Designing a minibinder against MoaB

The surface covered by the binder combines a helix, the neighbouring strands and a loop, mixing hydrophobic side chains with charged ones. It belongs to molybdenum cofactor biosynthesis protein MoaB from Desulfurella, and the 88-residue binder lays two helices across it.

Target sequence: MKFAVITLSDKGYSKERQDLTGPALIDFIQKNLNDMDLAYYTVIPDDKEMLKKELIELSDNNIDLIVTNGSTGIAPRDIAPDVTLELIEKRLFGFEEVMRLKSFEKTSTAIVSRACVGTRKNSLIINVPGSPKAAIENISVVLGAIEHTIKKLQGDQTPCASV

Starting binder: GELRERRERGGRAFMEVYVRNVEWFRENREAFKRDPELLEALRALKRSSKVLLKNLPFLSPEEKERMSRLLEEFRREAEEVVEEVERQ

This is the structural model for those sequences.
């Protein structure tokens, strides 16, 4: 399976701040999911049109998993959930709920997050927070469901509870 | 084609970001010791150093050797900082 990581950070794009989160996500995904090949990585500003272009191109090219980090709150320049909602065909409320609930167990401000999860064409798109710790915590909560979800999206007829 | 070119661009972006993070760590070791969030990021950088070359198949043998040496040195330096903080 192929995956992409997009970091949204104005200061990361301008190179005023280092992106520690993108590399952490790539490492975590490749170590904890079988046969995940990095197809794309980029750092972009908190810009709607740039993110929209990246998500469309990646999903049009059948990238199985697209993880965005950052831009998930309520700040004026936070736009990842808004763009993701415009583009997805099916929203996965269960992913969003469990990620937010588990984050809330660690910090009460987790409910400020507007992170979105959904599908476009054959791609699963997951927004996670911008810090390395929060990004890893959020993706690890749903880790066990990612492979199955991608296979179902691609027409796999295997039932969810095939035991 | 287009997928191969996108993959190479992504891998070069990852390498560039990674090298910049290593350089920043080397220049700011004391900040990484004092800030728990930076220390966690350093642990992640140390772990990801093991898979970086896997994501860079387009590098020449000379580039791979230079990156391999940089990564080995970084892993040793990062481990020293992590161990120092954990002893405290």
């Amino acid at each position: 399976m192929k995956f992409a990581v997009i970091t949204l950070s104005d200061k990361g794009y301008s190179k005023e701040r280092q992106d520690l989160t993108g590399p952490a996500l790539i490492d975590f995904i490749q170590k904890n999911l079988n046969d995940m090949d990095l197809a794309y990585y980029t750092v972009i500003p908190d810009d709607k049109e740039m993110l929209k272009k990246e998500l469309i191109e990646l999903s049009d090219n059948n990238i199985d998993l697209i993880v965005t980090n950052g831009s998930t709150g309520i700040a004026p320049r936070d736009i990842a959930p808004d763009v993701t909602l415009e583009l997805i065909e099916k929203r996965l409320f269960g992913f969003e709920e469990v990620m937010r609930l588990k984050s809330f167990e660690k910090t009460s401000t987790a409910i400020v997050s507007r992170a979105c999860v959904g599908t476009r064409k054959n791609s699963l798109i997951i927004n996670v927070p911008g810090s390395p710790k929060a990004a890893i915590e959020n993706i690890s909560v749903v880790l066990g469901a990612i492979e199955h979800t991608i296979k179902k999206l691609q027409g796999d007829q295997t039932p969810c509870a095939s035991v | 084609g287009e997928l191969r070119e996108r993959r190479e661009r992504g891998g070069r972006a990852f390498m560039e970001v990674y090298v910049r993070n290593v350089e920043w760590f080397r220049e700011n070791r004391e900040a990484f010791k004092r800030d728990p969030e930076l220390l966690e990021a350093l642990r992640a950088l140390k772990r990801s150093s093991k898979v970086l070359l896997k994501n860079l198949p387009f590098l020449s043998p000379e580039e791979k050797e230079r990156m391999s040496r940089l990564l080995e040195e970084f892993r040793r330096e990062a481990e020293e900082v992590v161990e120092e903080v954990e002893r405290q």

None of these binders has been made or assayed, so all structures and outcomes are computed predictions. Each candidate is built from and compared with the reference, the best design so far. All substitutions are in the binder.

1. L3, early in the first helix, only grazes target K2. What does L3→F do? Result: It is predicted to be harmless, but no better, and the reference stays. The ring reaches target N61 and I63, while binder R7 loses its salt bridge to target D37. These changes may cancel.

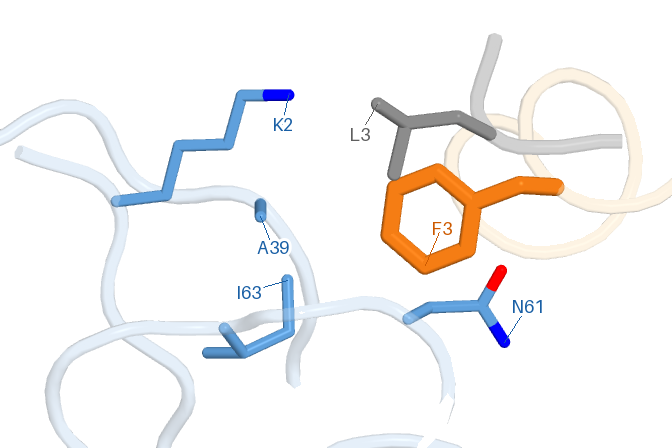
L3→F near target K2, N61 and I63, with the old side chain gray, the new one orange and target residues blue. In every panel, a dashed line is a polar contact in that particular model; the text follows the consensus of the predictions, so the two can differ.

2. V17 in the first helix rests on target D19, P23 and Y41, and V51 in the second on target D27. How do V17→T and V51→I fare together? Result: They are expected to enhance affinity, and this candidate becomes the reference. T17 keeps valine's packing and adds a hydrogen bond to Y41, while I51 packs against target Q30. Threonine offers a hydroxyl in a valine-like shape, but either substitution could be responsible.

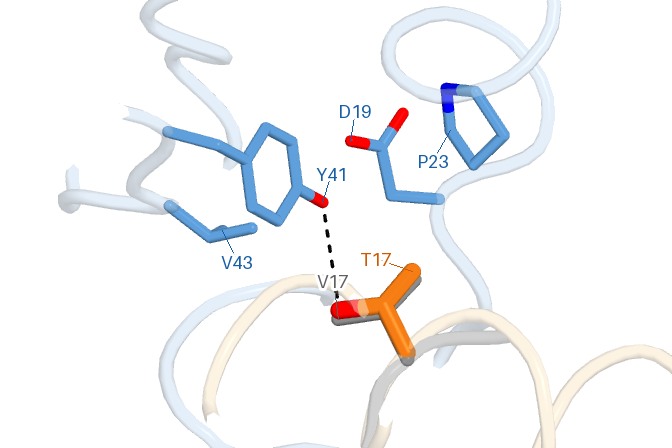
V17→T beside target D19, P23 and Y41.

3. A13 in the first helix lies against target Y41. What happens with the longer side chain of A13→M? Result: A predicted loss, so alanine stays. Methionine touches target T42 and V43 as well as Y41. The contacts do not explain the loss, though the space may suit only a small residue.

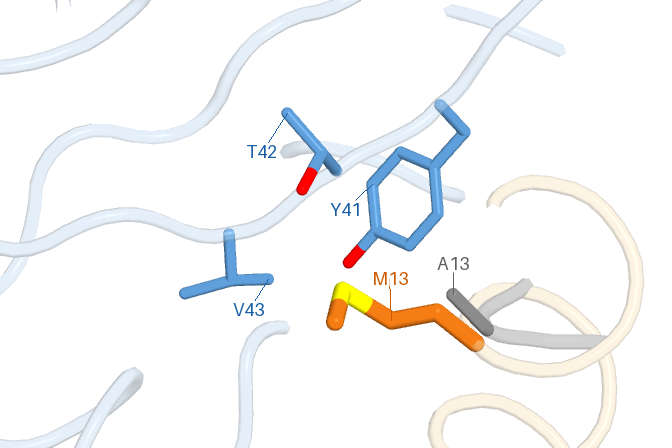
A13→M beside target Y41, T42 and V43.

4. R6 in the first helix packs against target Y40, and in the starting design it also pairs with target E57. What follows from R6→L? Result: The substitution is predicted to be helpful and is carried forward. Leucine nestles among target Y40, E57, L58, N61 and I63, and binder R9 forms a salt bridge with E57. A compact hydrophobic side chain probably suits this partly nonpolar hollow better than arginine does.

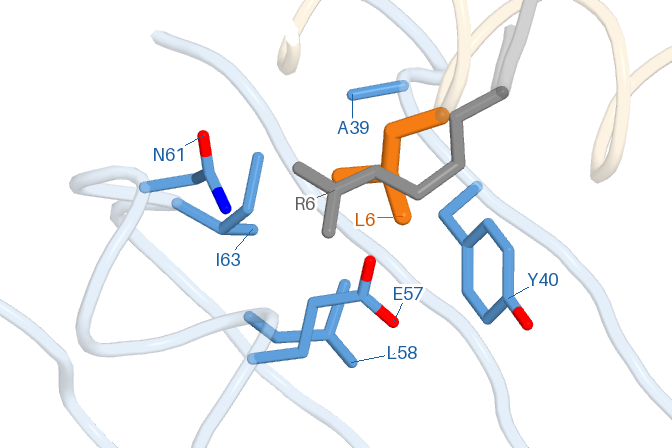
R6→L among target Y40, E57, L58, N61 and I63.

5. R20 in the first helix leans on target K15 and hydrogen-bonds to its backbone. How does R20→M compare? Result: A predicted gain, giving a new reference. Methionine gives up the hydrogen bond but still packs against K15, plausibly benefiting from the removal of a positive charge beside the lysine. Elsewhere, binder R9 gains packing and a hydrogen bond with target Y40.

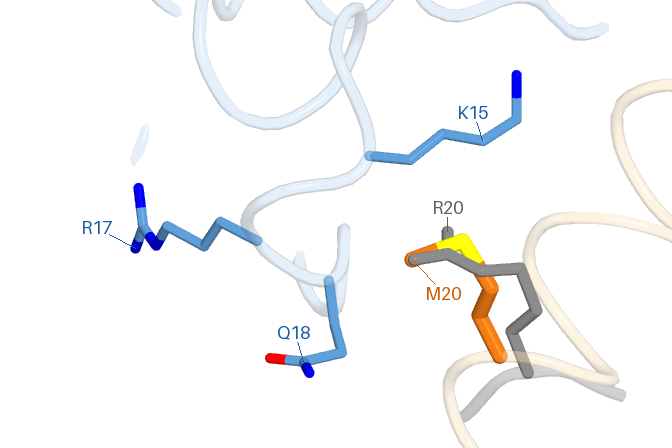
R20→M near target K15, R17 and Q18.

6. In the second helix, A41 touches target L20, and A44 touches target A24 and D27. What is the effect of A41→T with A44→K? Result: The pair is expected to reduce affinity and is dropped. T41 still meets L20, but K44 finds no stable partner, and binder R9 lets go of target Y40. Lost packing at position 44 is a possible cause, though this candidate cannot separate the substitutions.

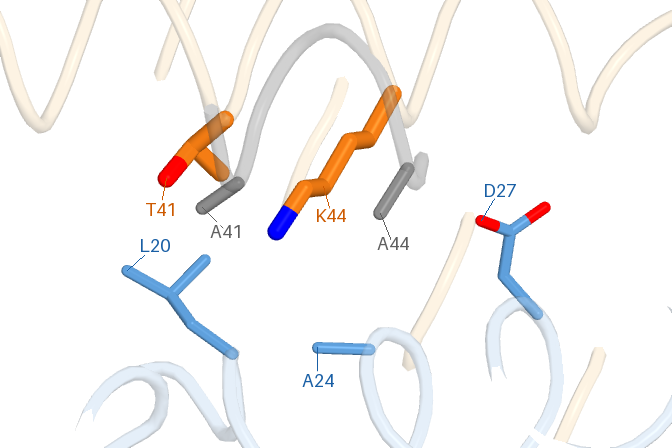
A41→T and A44→K near target L20, A24 and D27.

7. L6 sits among target Y40, E57, L58 and N61, while A41 faces target L20. What comes of L6→F with A41→M? Result: A large predicted loss, and neither is kept. F6 no longer touches N61, and M41 leaves L20 for target P132. Binder A44 and I51 also lose some packing. Extra bulk may disturb how the helices sit, but neither substitution can be singled out.

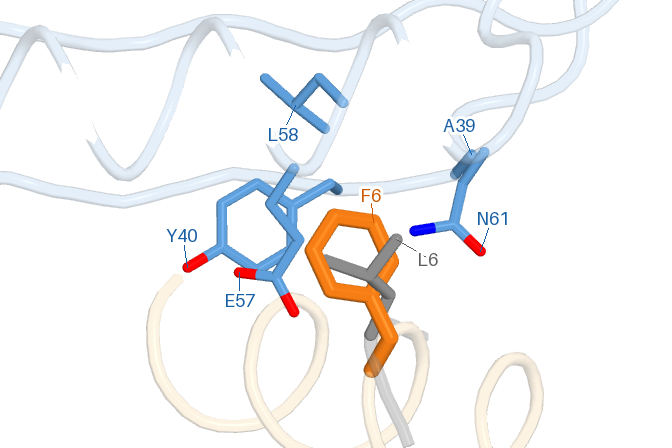
L6→F among target Y40, E57, L58 and N61.

8. R43 in the second helix has no lasting contact with the target. What does R43→K bring? Result: It is predicted to be harmless, with no advantage, so the reference is unchanged. Lysine makes no lasting contact either, and exchanging positive side chains away from the interface probably matters little.

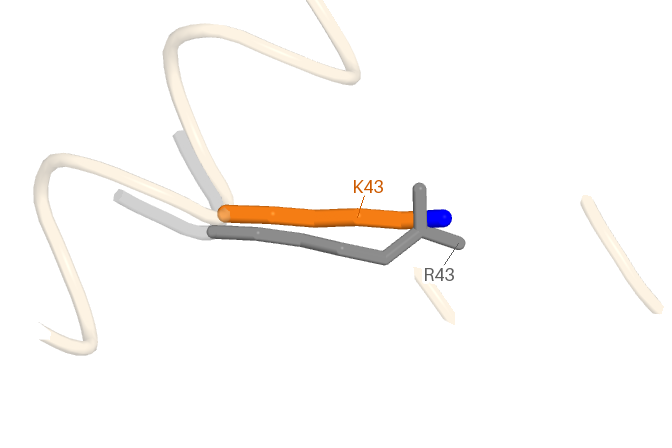
R43→K, with no target residue close enough to be drawn.

9. L3 packs against target K2, and N55 in the second helix against target L38. How do the aromatic substitutions L3→W and N55→Y fare? Result: Together they are predicted to be harmful and are set aside. W3 extends to target A39 and I63, but Y55 only brushes L38. Binder R7 loses its contacts with the L38 backbone and A39, and binder F14 comes off L38. One or both rings may unsettle the fit along this strand.

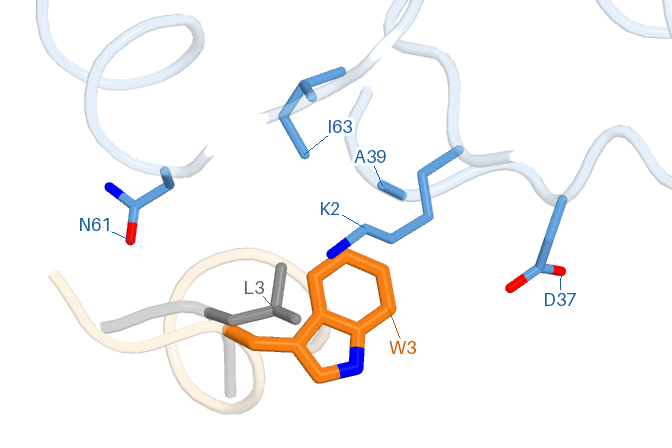
L3→W near target K2, A39 and I63.

10. A44 lies against target A24 and D27. What does A44→K do alone? Result: It is expected to reduce affinity, so alanine remains. Lysine only skims A24, D27 and target I136, forming no salt bridge with the aspartate. This substitution could therefore account for the loss in candidate 6, and the close approach of the helices here seems to favor a small side chain.

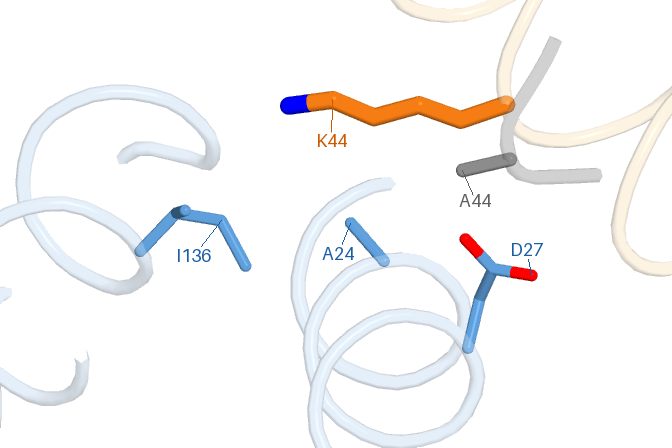
A44→K near target A24, D27 and I136.

11. T17 packs against target D19, P23 and Y41 and hydrogen-bonds to Y41. How does T17→L compare? Result: It is predicted to be very harmful, and threonine stays. Leucine touches the same residues but cannot make the hydrogen bond, and binder E37 loses its salt bridge to target K133. Both the missing hydroxyl and the greater bulk may contribute.

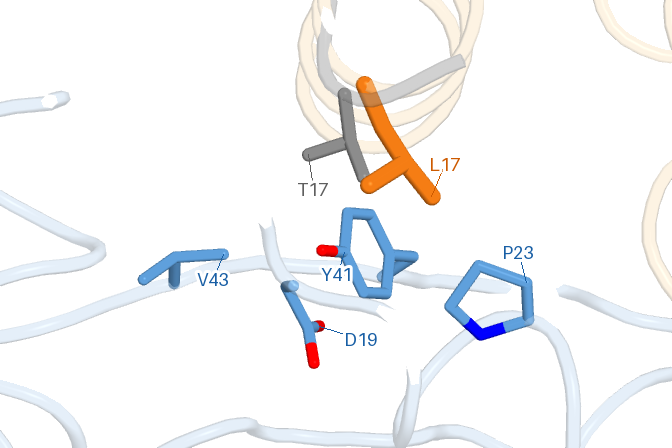
T17→L beside target D19, P23 and Y41.

12. In the first helix, R7 pairs with target D37, hydrogen-bonds to the backbone of L38 and touches A39. R9 packs against and hydrogen-bonds to target Y40, and pairs with E57. What happens with R7→K and R9→K? Result: A predicted loss, so both arginines are retained. K7 keeps its contacts with D37 and A39 but loses the backbone bond, while K9 keeps only the packing on Y40. Arginine's broad guanidinium group probably bridges partners that lysine cannot, though each position's share is unknown.

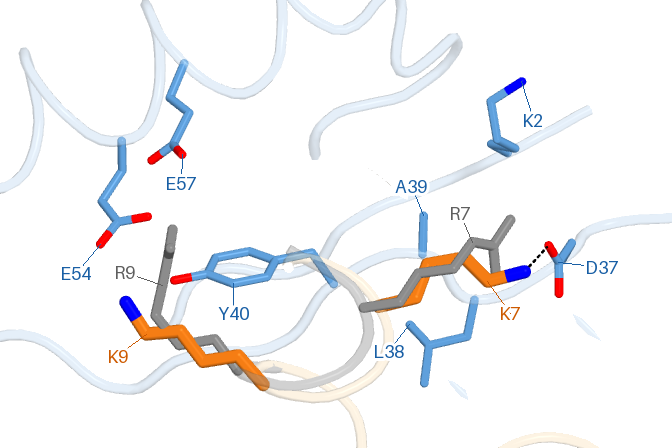
R7→K and R9→K near target D37, L38, A39, Y40 and E57.

13. N21 in the first helix fits against target Q18 and L20 and hydrogen-bonds to the backbone of D19. What follows from N21→H? Result: It is expected to reduce affinity sharply and is discarded. Histidine preserves those contacts, so they do not explain the drop. However, binder T17 loses its packing on target D19 and P23, suggesting that the ring nudges the helix out of position.

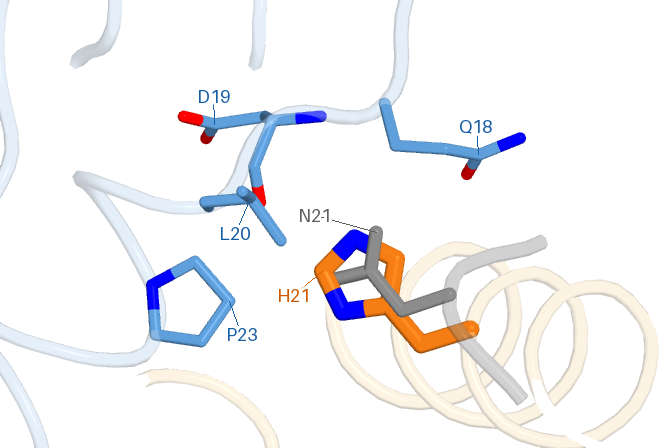
N21→H beside target Q18, D19 and L20.

14. W24 in the first helix rests on target Q18, while K50 in the second has no consistent target partner. What do W24→R and K50→L do? Result: The pair is predicted to be harmless without improving on the reference, which stays. R24 still touches Q18 and hydrogen-bonds to the backbone of target K15 and E16, while L50 stays clear of the target. Binder N21 loses its packing on target L20, perhaps offsetting the new bonds.

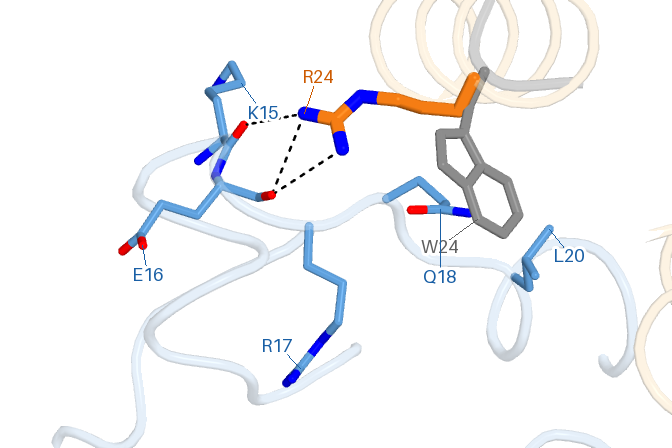
W24→R near target K15, E16 and Q18.

15. L6 is surrounded by target Y40, E57, L58 and N61. What is the effect of the small, polar substitution L6→S? Result: A large predicted loss, and leucine is kept. Serine reaches only Y40, and binder R7 loses its bonds to target D37 and L38. Leucine probably both fills the hollow and steadies this end of the helix.

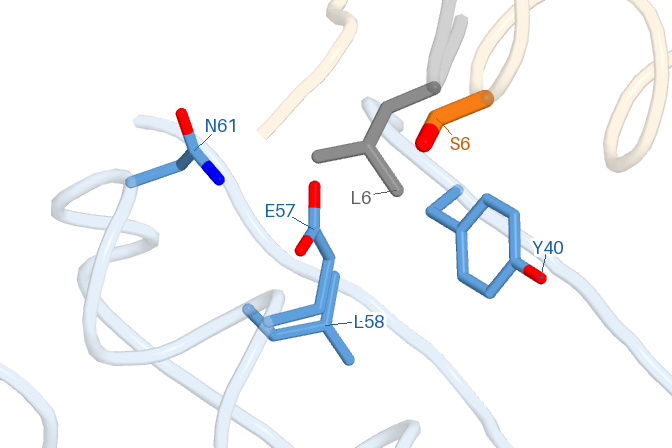
L6→S near target Y40, E57, L58 and N61.

The best design overall is candidate 5, carrying R6→L, V17→T, R20→M and V51→I. It represents a large predicted gain over the start, and its interface is modelled with confidence.

Final binder: GELRELRERGGRAFMETYVMNVEWFRENREAFKRDPELLEALRALKRSSKILLKNLPFLSPEEKERMSRLLEEFRREAEEVVEEVERQ

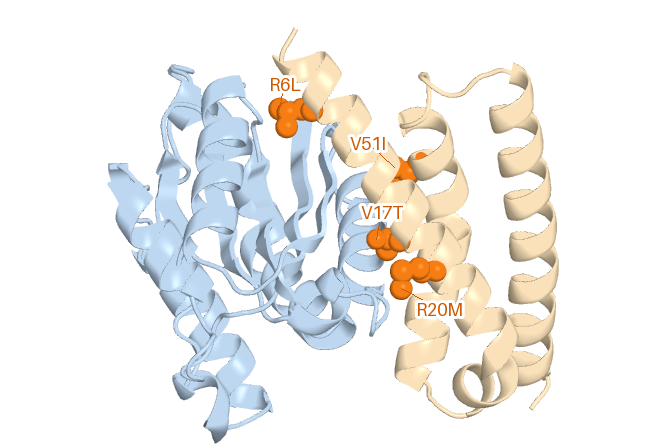
The final complex, with the target pale blue, the binder pale orange and side chains that differ from the start shown as orange spheres.

The predictions favor an interface carried largely by the first helix. They favor leucine at binder position 6, filling the hollow by target Y40 and L58, and threonine at 17, hydrogen-bonding to target Y41. Position 20 does better with uncharged methionine beside target K15, and 21 with asparagine against the loop at target D19. Arginines at 7 and 9, tested only together, link to target D37, L38, Y40 and E57. Binder F14 and I51 add hydrophobic packing on target I26 and L38, although neither was varied alone.

The predictions argue against long side chains in place of the alanines at binder positions 13 and 44, serine at 6, leucine at 17 and histidine at 21. Paired increases in bulk, at 6 and 41 or at 3 and 55, are also disfavored. On this surface, a side chain that fits its site and preserves its neighbours' contacts tends to be favored over one that simply touches more of the target.